# Reshaping an antibody Fv against a MafI family immunity protein

The target was a MafI family immunity protein from Streptomycetaceae.

Target sequence: MTVDRGAVQASWNRTRNHLDAARAHLTGLANIDLSATLEFLEHNELELAFDCLVDLGHDLDLPLAFWQHLDRAAREMGLYSDALHTPHLTAADLCRRHLAAASEQERPPLTR

Starting Fv: VH: QITLKESGPTLVKPTQTLTLTCTVSGFSLRGYDIHWIRQPPGKALEWLGVIWRNGGTDYNAAFMSRLTITKDNSKNQVVLTMNNMDPVDTATYYCARLPSQGFYLKYWGQGTLVTVSS VL: DIQMTQSPSSLSASVGDRVTITCKASQDINKWLAWYQQKPGKAPKLLIYDATTRQTGVPDRFSGSGYGTDFTFTISSLQPEDIATYFCQQYYSDSYTFGQGTKLEIK

Here is the predicted structure of the unmutated complex.
């Protein structure tokens, strides 16, 4: 464990940056309460912050960038590879589904 | 809201086995490691061991011959068992959790004082 | 095991004083050190982690410094509510060890 502490912390920093970028899409929106998200971010509970952001965003019409950042955070935290044993399974599944939907929206139409 | 709470007997006779239970809430035990620490009255904290989220354990070498940590993920409970108790084992016992992204002990139970006496 | 030697073991100071407590590690532990406050009958409360980072909600008067083997914890202006015992803890390895504590009193 001690050999990799610096590398692990670097991964956590990248995760935080992605969660912050996703959160920025929700800042200032009416009827969106970010207090729980901010508390989790401040206390190094990034998996719970991810859950909060997915929950807040899944009913909104958010751009691809929001879901791309959440996807990157999920990858850094290993949420897709440990899904059967993690309490974050529902949020990770929702994130993947919304990312796919947002990606299709921004893909150029087929010429057929 | 992340919480941990220790429970079990407060008085144990020498040679008996201590069993303490840490009940957690606000998170699923399945995804997190739980540490045990003790503090003899007026003395430094001593790390006892950890049960990792996958169920593996690591113990302080000073205690590992008498210490077992187990868990039940469905009950959100971690159990500390310490054999052959002695009056020098009188201490406040804590369970604790790291933050998801950190290596330091952040979330502590309130602690339970265990007195070992005849 | 990594030994943490903390000094002083007790300290008496007046409200408004600058208080300094040190921990020395028996080997290089990088920045992997935390400082805790413990009031009588309570569990330790985290104040500083990674040697210098203040935990959210912890007042500005609390600070930490150091790297490697020598670490310092400072209260810039002591307040009455700061009466407690303060501990350092290393987490360079999974075998956590703690300083013996500094009991801080107001005179």
């Amino acid at each position: 464990m001690t050999v990799d502490r610096g590398a692990v912390q670097a991964s956590w920093n990248r995760t935080r940056n992605h969660l912050d970028a996703a959160r920025a899409h929700l800042t200032g929106l009416a009827n969106i309460d970010l207090s729980a998200t901010l508390e989790f971010l401040e206390h190094n509970e990034l998996e719970l912050a991810f859950d909060c952001l997915v929950d807040l965003g899944h009913d909104l019409d958010l751009p691809l960038a929001f879901w791309q950042h959440l996807d990157r955070a999920a990858r850094e935290m290993g949420l897709y590879s440990d899904a059967l044993h993690t309490p974050h399974l529902t949020a990770a599944d929702l994130c993947r589904r919304h990312l796919a939907a947002a990606s299709e929206q921004e893909r150029p139409p087929l010429t057929r | 809201q992340i919480t941990l709470k220790e429970s079990g007997p407060t008085l144990v006779k020498p040679t008996q086995t201590l069993t303490l239970t840490c009940t957690v809430s606000g998170f699923s035990l399945r995804g997190y490691d739980i540490h045990w620490i003790r503090q003899p009255p007026g003395k430094a904290l001593e790390w006892l061991g950890v049960i990792w989220r996958n169920g593996g354990t690591d113990y302080n070498a000073a205690f590992m011959s008498r210490l077992t940590i187990t868990k039940d993920n469905s009950k959100n409970q971690v159990v500390l068992t310490m054999n052959n108790m002695d009056p020098v084992d009188t201490a406040t016992y804590y369970c604790a959790r790291l933050p998801s992204q950190g290596f330091y002990l952040k979330y502590w139970g309130q602690g339970t004082l265990v007195t070992v006496s005849s | 095991d990594i030994q943490m030697t903390q000094s002083p073991s007790s300290l008496s100071a007046s409200v408004g004083d600058r208080v300094t407590i040190t921990c020395k590690a028996s080997q290089d532990i990088n920045k992997w050190l935390a400082w805790y406050q413990q009031k009588p009958g309570k569990a330790p409360k985290l104040l500083i982690y990674d040697a210098t980072t203040r935990q959210t909600g912890v007042p500005d008067r609390f600070s930490g410094s150091g790297y490697g083997t020598d670490f310092t914890f400072t209260i810039s202006s002591l307040q009455p509510e700061d009466i407690a015992t303060y501990f350092c803890q290393q987490y360079y390895s999974d075998s956590y060890t703690f300083g013996q504590g500094t009991k801080l009193e107001i005179k």

Every structure and every verdict on binding here came from computation, not measurement.

## The CDR-H3 tip at the target's Trp12

The first mutant was H:Q101R + L:Y91I (H: and L: mark the antibody's heavy and light chains, each numbered sequentially; target residues have no prefix). H:Gln101 lay against Trp12 and Leu46 and hydrogen-bonded to the backbones of Asn44 and Leu46, while the backbone of L:Tyr91, in CDR-L3, bonded to Arg5. Against the target, the pair made for a worse predicted binder. The complex could not be modelled reliably. Arginine may have fitted poorly where glutamine met the target's backbone, but either change could have been responsible.

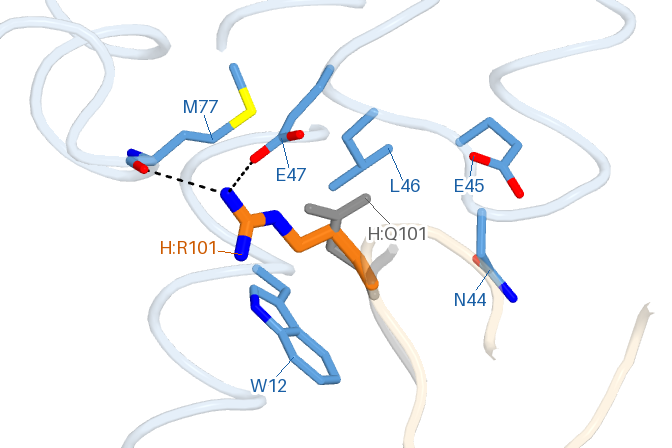
H:Q101R beside Trp12, Asn44 and Leu46, with the old side chain gray, the new one orange and target residues blue. Each close-up shows one of several predicted models, with close polar atoms joined by dashes; the text counts only contacts that most of the models share.

The next mutant, H:Q101N, shortened that same glutamine by one methylene. I'd call it neutral for predicted binding, and the starting design stayed in place. H:Asn101 kept the glutamine's contacts and also leaned on Asn44, which suggested that a shorter amide could do the same job.

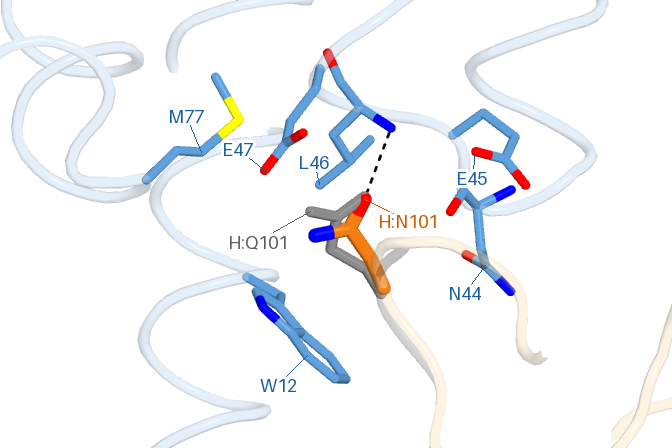
H:Q101N among Trp12, Asn44, Glu45 and Leu46.

## CDR-H1 at the target's Glu47

H:Y32H replaced a CDR-H1 tyrosine that hydrogen-bonded to Glu47. By the model's reckoning, this mutant was a stronger binder than the starting Fv, and it became the best design so far. H:His32 made no persistent contact with the target, so the contacts did not explain the gain.

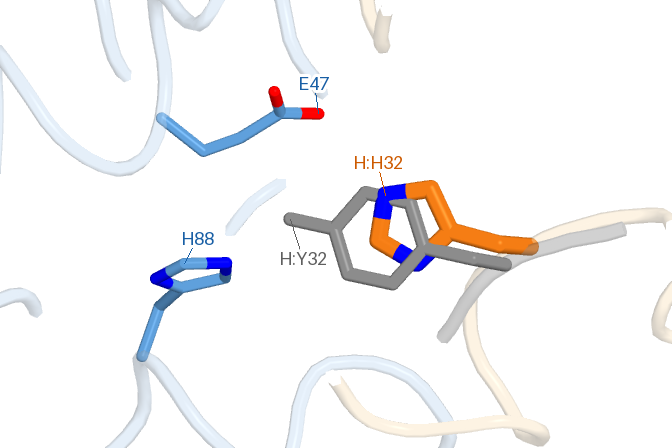
H:Y32H near the target's Glu47 and His88.

## CDR-H3 and the light chain, from Glu45 to Arg5

With H:His32 carried forward, the next mutant was H:R30L + H:S100Y + L:D50Q. H:Arg30, in CDR-H1, only grazed Leu84, and L:Asp50, in CDR-L2, hydrogen-bonded to Gln9. H:Ser100, in CDR-H3, paired its backbone with that of Asn44 and both touched and hydrogen-bonded to Glu45. The prediction flagged a large loss of affinity. No dependable arrangement of the complex emerged. Losing the serine hydroxyl or the aspartate's charge might have mattered, but the three changes could not be separated.

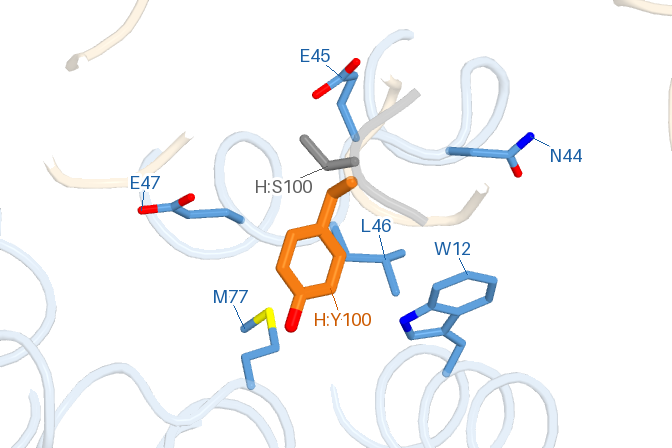
H:S100Y alongside Asn44, Glu45, Leu46, Glu47 and Met77.

H:R97Y + H:P99R altered two CDR-H3 residues: H:Arg97, which formed a salt bridge with Glu45, and H:Pro99, which rested on Asn44. With these changes made, the Fv was expected to bind far worse than the best design so far, and its placement on the target became uncertain. Tyrosine could not replace the charge pairing, and removing proline probably loosened the loop. Either might have been enough.

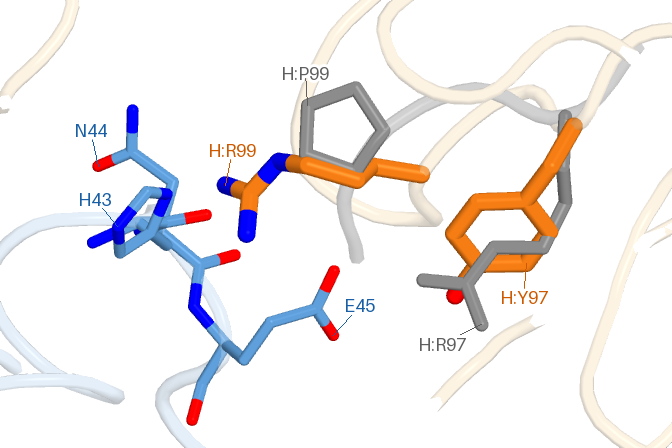
H:R97Y + H:P99R laid onto the earlier design's pose, near His43, Asn44 and Glu45.

In H:G102Y + L:W32Y, tyrosines replaced a CDR-H3 glycine that brushed Trp12 and a CDR-L1 tryptophan that lay against Arg5 and Gln9. For predicted binding, the combination was very harmful. There was no trustworthy structure to inspect. A ring at the glycine position could have crowded the loop, while the smaller light-chain ring offered less surface to the target's helix.

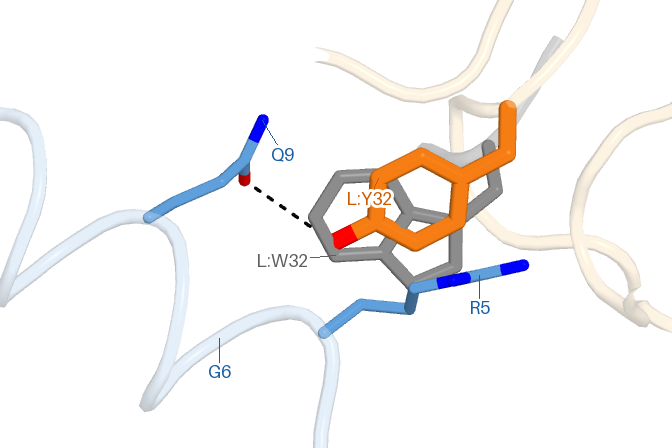
L:W32Y facing Arg5, Gly6 and Gln9.

H:R30M + H:S100H returned to the arginine at the edge of Leu84 and the serine bonded to Asn44 and Glu45. These changes made for a much worse binder in the prediction, with no well-defined docking. Histidine may have been a poor substitute for the serine's bond to Glu45, although the accompanying change at H:Arg30 again left the cause open.

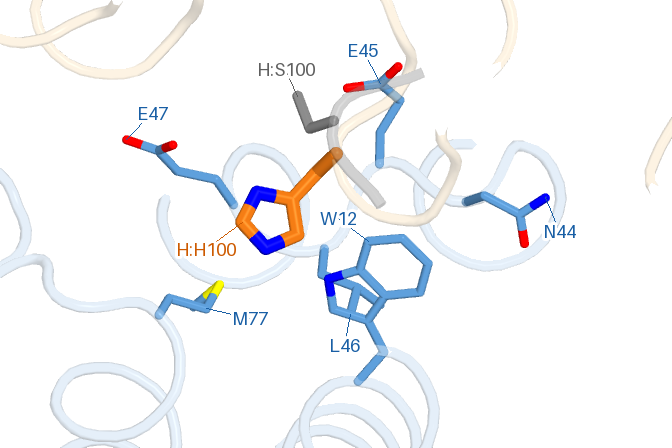
H:S100H beside Asn44, Glu45, Glu47 and Met77.

H:Y104H + L:W32N changed the CDR-H3 tyrosine that hydrogen-bonded to Asn44, together with the tryptophan over Arg5 and Gln9. I'd call this one a heavy loser for predicted binding. The model could not settle on a complex. Histidine probably fell short of the tyrosine hydroxyl's reach, and asparagine had none of the tryptophan's broad face, so two parts of the interface may have weakened together.

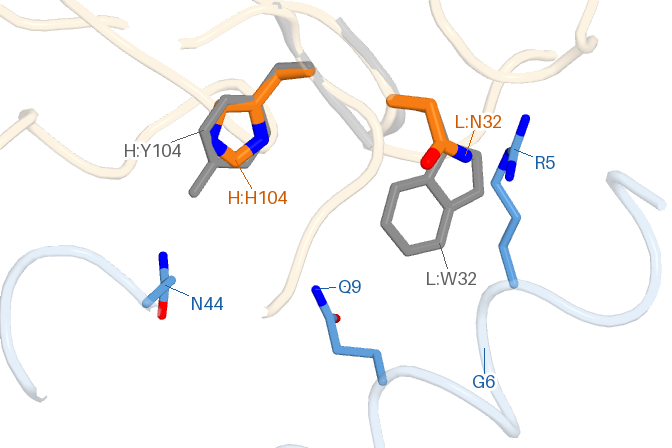
H:Y104H + L:W32N laid onto the earlier design's pose, with Arg5, Gln9 and Asn44.

L:K31M + L:W32Y + L:D50S concentrated on the light chain. L:Lys31 of CDR-L1 and L:Asp50 both hydrogen-bonded to Gln9, which L:Trp32 covered along with Arg5. The model reckoned this mutant a weaker binder than the best design so far. L:Tyr32 still met Arg5, but L:Met31 and L:Ser50 found no lasting partners, and none of the three held Gln9. The smaller ring or the lost polar contacts could have accounted for the drop. Since L:Tyr32 allowed a defined complex here, I suspected that H:G102Y had contributed to the larger loss earlier.

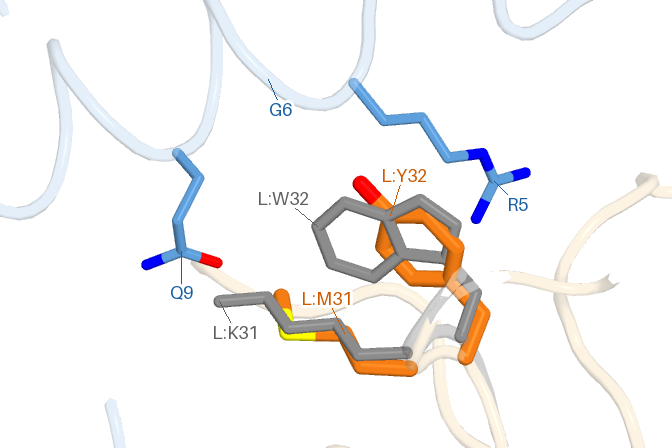
L:K31M + L:W32Y opposite Arg5, Gly6 and Gln9.

H:G102A + L:W32H added a methyl group to the glycine near Trp12 and shrank the ring over Arg5 and Gln9. The calculation flagged a loss of affinity. H:Ala102 touched Asn44, whereas L:His32 had no steady hold on the target. Elsewhere, H:Phe103 left Val8 and H:Lys106 let go of His43, while L:Tyr49 and L:Thr56 gained hydrogen bonds to His43 and H:Trp52 reached Val3. I read this as a shift of the whole Fv, with new contacts that did not repay the lost ones.

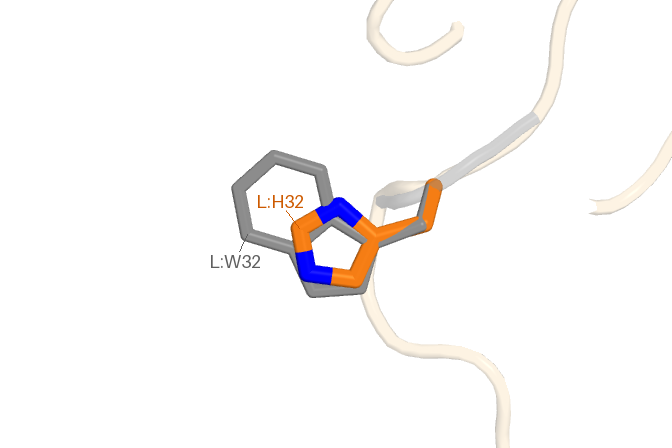
L:W32H with the old binder laid onto the new pose and no target residue close enough to draw.

## The heavy-chain loops, from Asn44 to Leu84

H:P99N changed only the proline resting on Asn44. With this change made, the Fv was predicted to bind far worse, and no reliable binding geometry remained. Here the loss belonged to a single position. The proline's ring restricted the backbone, and it likely held the following residues in register for their main-chain bonds to Asn44.

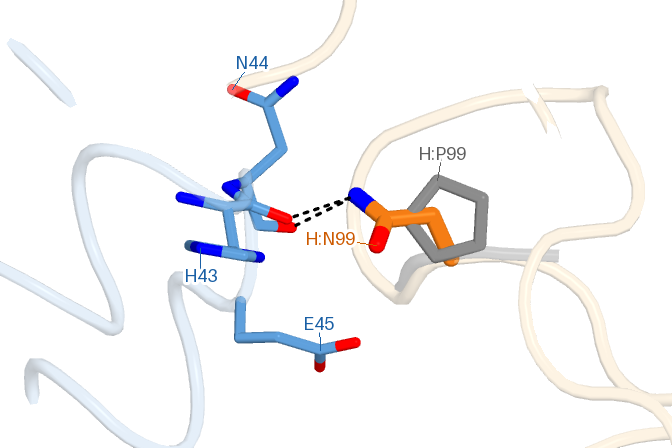
H:P99N next to His43, Asn44 and Glu45.

H:S100W put an indole in place of the serine bonded to Asn44 and Glu45. For computed binding it was inconsequential, so the best design so far still carried only H:Y32H. H:Trp100 kept the backbone bond to Asn44 and spread across Glu45, Leu46, Glu47, Met77 and Leu79, but gave up the serine's bonds to Glu45. Framework residue H:Ile2 reached Leu48, and H:Gln101 traded its bond to the Leu46 backbone for one to Arg16. H:Lys106 stopped packing against His43, and L:Asp50 lost Gln9. There was evidently room for a large ring, but the added burial seemed only to balance the lost interactions.

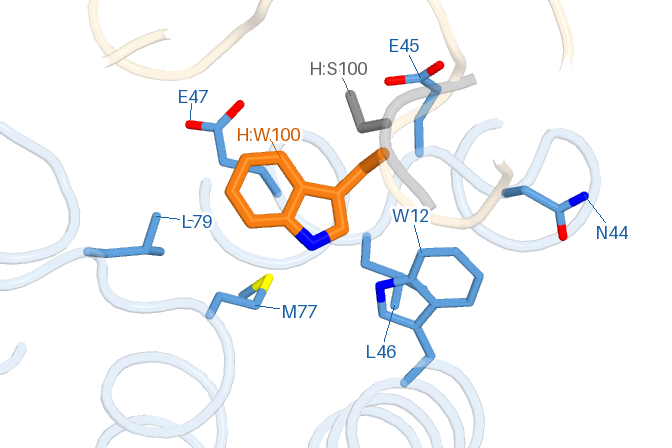
H:S100W with Glu45, Leu46, Glu47, Met77 and Leu79.

H:R30Q + H:S100W + H:Q101N replaced the arginine skimming Leu84, the serine on Asn44 and Glu45, and the glutamine against Trp12 and Leu46. I'd call this mutant a winner for predicted binding, and all three changes joined H:Y32H in the best design so far. H:Trp100 covered the same patch as before. H:Asn101 nestled against Trp12, Asn44 and Leu46, kept its backbone pairing with Asn44, and hydrogen-bonded to that residue's side chain and to the backbones of Glu45 and Leu46. H:Gln30 had no stable contact, and H:Lys106 again lost its packing on His43.

Both CDR-H3 changes had been neutral separately. Beside tryptophan, the shorter amide may have reached backbone partners that glutamine could not, though a contribution from H:R30Q could not be excluded.

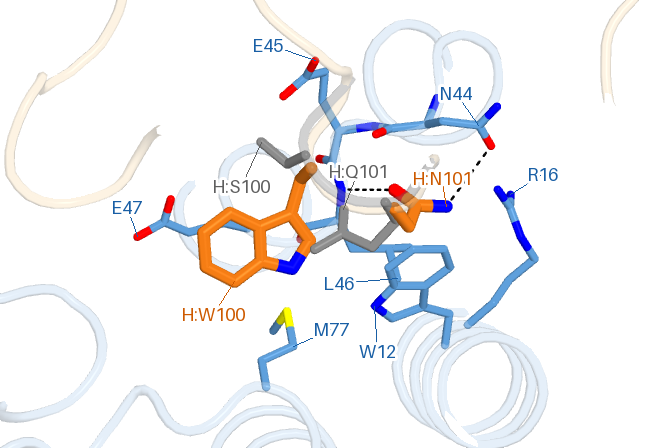
H:S100W + H:Q101N among Trp12, Asn44, Glu45, Leu46 and Met77.

H:G31L + L:Y96L changed a CDR-H1 glycine and a CDR-L3 tyrosine, neither of which consistently touched the target. By the model's reckoning the mutant bound more strongly than the best design so far, and both changes were kept. H:Leu31 settled against Glu47, Leu79 and Leu84, while L:Leu96 still had no regular partner. H:Ile2 gained Leu48 and H:Phe103 gained Gln9, as L:Lys31, L:Trp32 and L:Asp50 all released Gln9. Covering the two target leucines was the most visible explanation, but H:G31L was never tested alone. The light chain's bonds to Gln9 appeared dispensable in this setting.

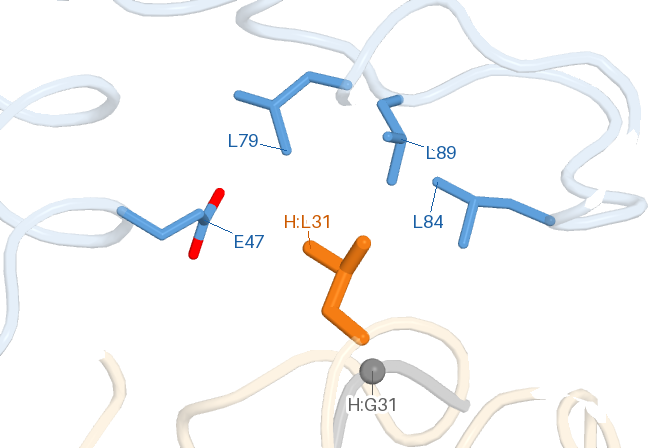
H:G31L near Glu47, Leu79, Leu84 and Leu89.

H:L31F + H:P99Y + L:Y91W enlarged the new leucine on Glu47, Leu79 and Leu84, the proline on Asn44, and the tyrosine whose backbone bonded to Arg5. Together they made for a far worse predicted binder, with no credible complex, and were not kept. Given the result of H:P99N, removing the proline was the likeliest cause, which left the other two changes unresolved.

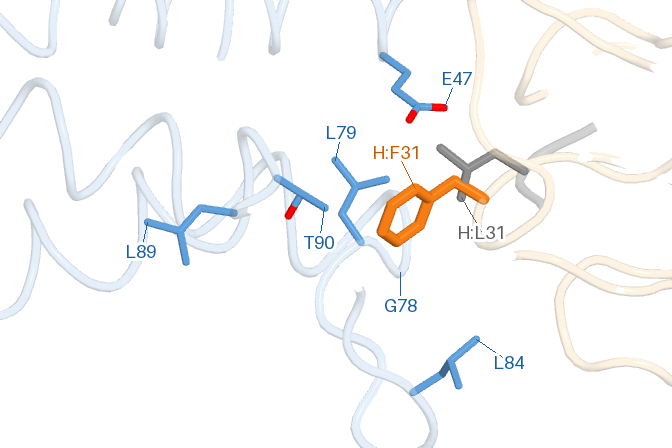
H:L31F beside Glu47, Leu79, Leu84 and Leu89.

## The whole interface

The best design overall carried H:R30Q + H:G31L + H:Y32H + H:S100W + H:Q101N + L:Y96L. It was predicted to bind far better than the starting Fv, through a confidently modelled interface in which H:Gln30 also touched Thr86.

Final Fv: VH: QITLKESGPTLVKPTQTLTLTCTVSGFSLQLHDIHWIRQPPGKALEWLGVIWRNGGTDYNAAFMSRLTITKDNSKNQVVLTMNNMDPVDTATYYCARLPWNGFYLKYWGQGTLVTVSS VL: DIQMTQSPSSLSASVGDRVTITCKASQDINKWLAWYQQKPGKAPKLLIYDATTRQTGVPDRFSGSGYGTDFTFTISSLQPEDIATYFCQQYYSDSLTFGQGTKLEIK

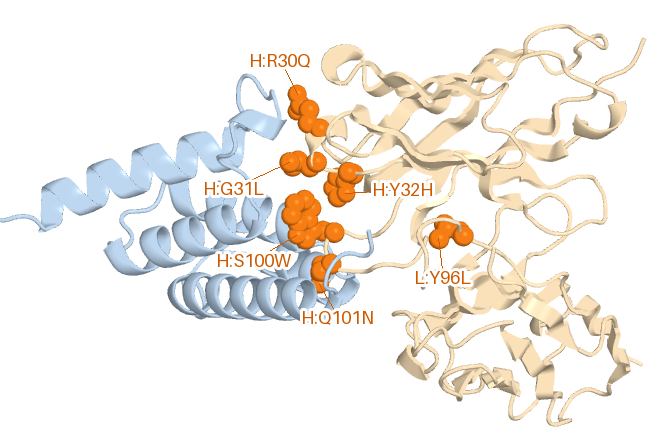
The final complex, with the target pale blue, the binder pale orange and side chains that differ from the start as orange spheres.

The predictions favored a binder built around the target's Asn44 and Glu45. That meant the constrained H:Pro99, followed by a broad aromatic and a short amide, H:Trp100 and H:Asn101, which combined packing with bonds to the target's backbone. Around them, H:Arg97 supplied a positive charge for Glu45, and H:Tyr104, H:Tyr107 and L:Tyr49 supplied hydrogen bonds to the same loop, although none was tested individually. On the flanks, the favored design placed aliphatic H:Leu31 against Leu79 and Leu84, aromatic H:Phe103 along the helix from Arg5 to Trp12, and L:Trp32 over Arg5.

The clearest thing to avoid was replacing H:Pro99. Every mutant that changed L:Trp32, H:Gly102, L:Tyr91 or H:Arg97 also lost predicted affinity, as did those with arginine in place of H:Gln101 or tyrosine or histidine in place of H:Ser100, though always alongside other changes. Overall, the predictions favored extending hydrophobic cover toward Met77, Leu79 and Leu84 while preserving CDR-H3's backbone grip on Asn44.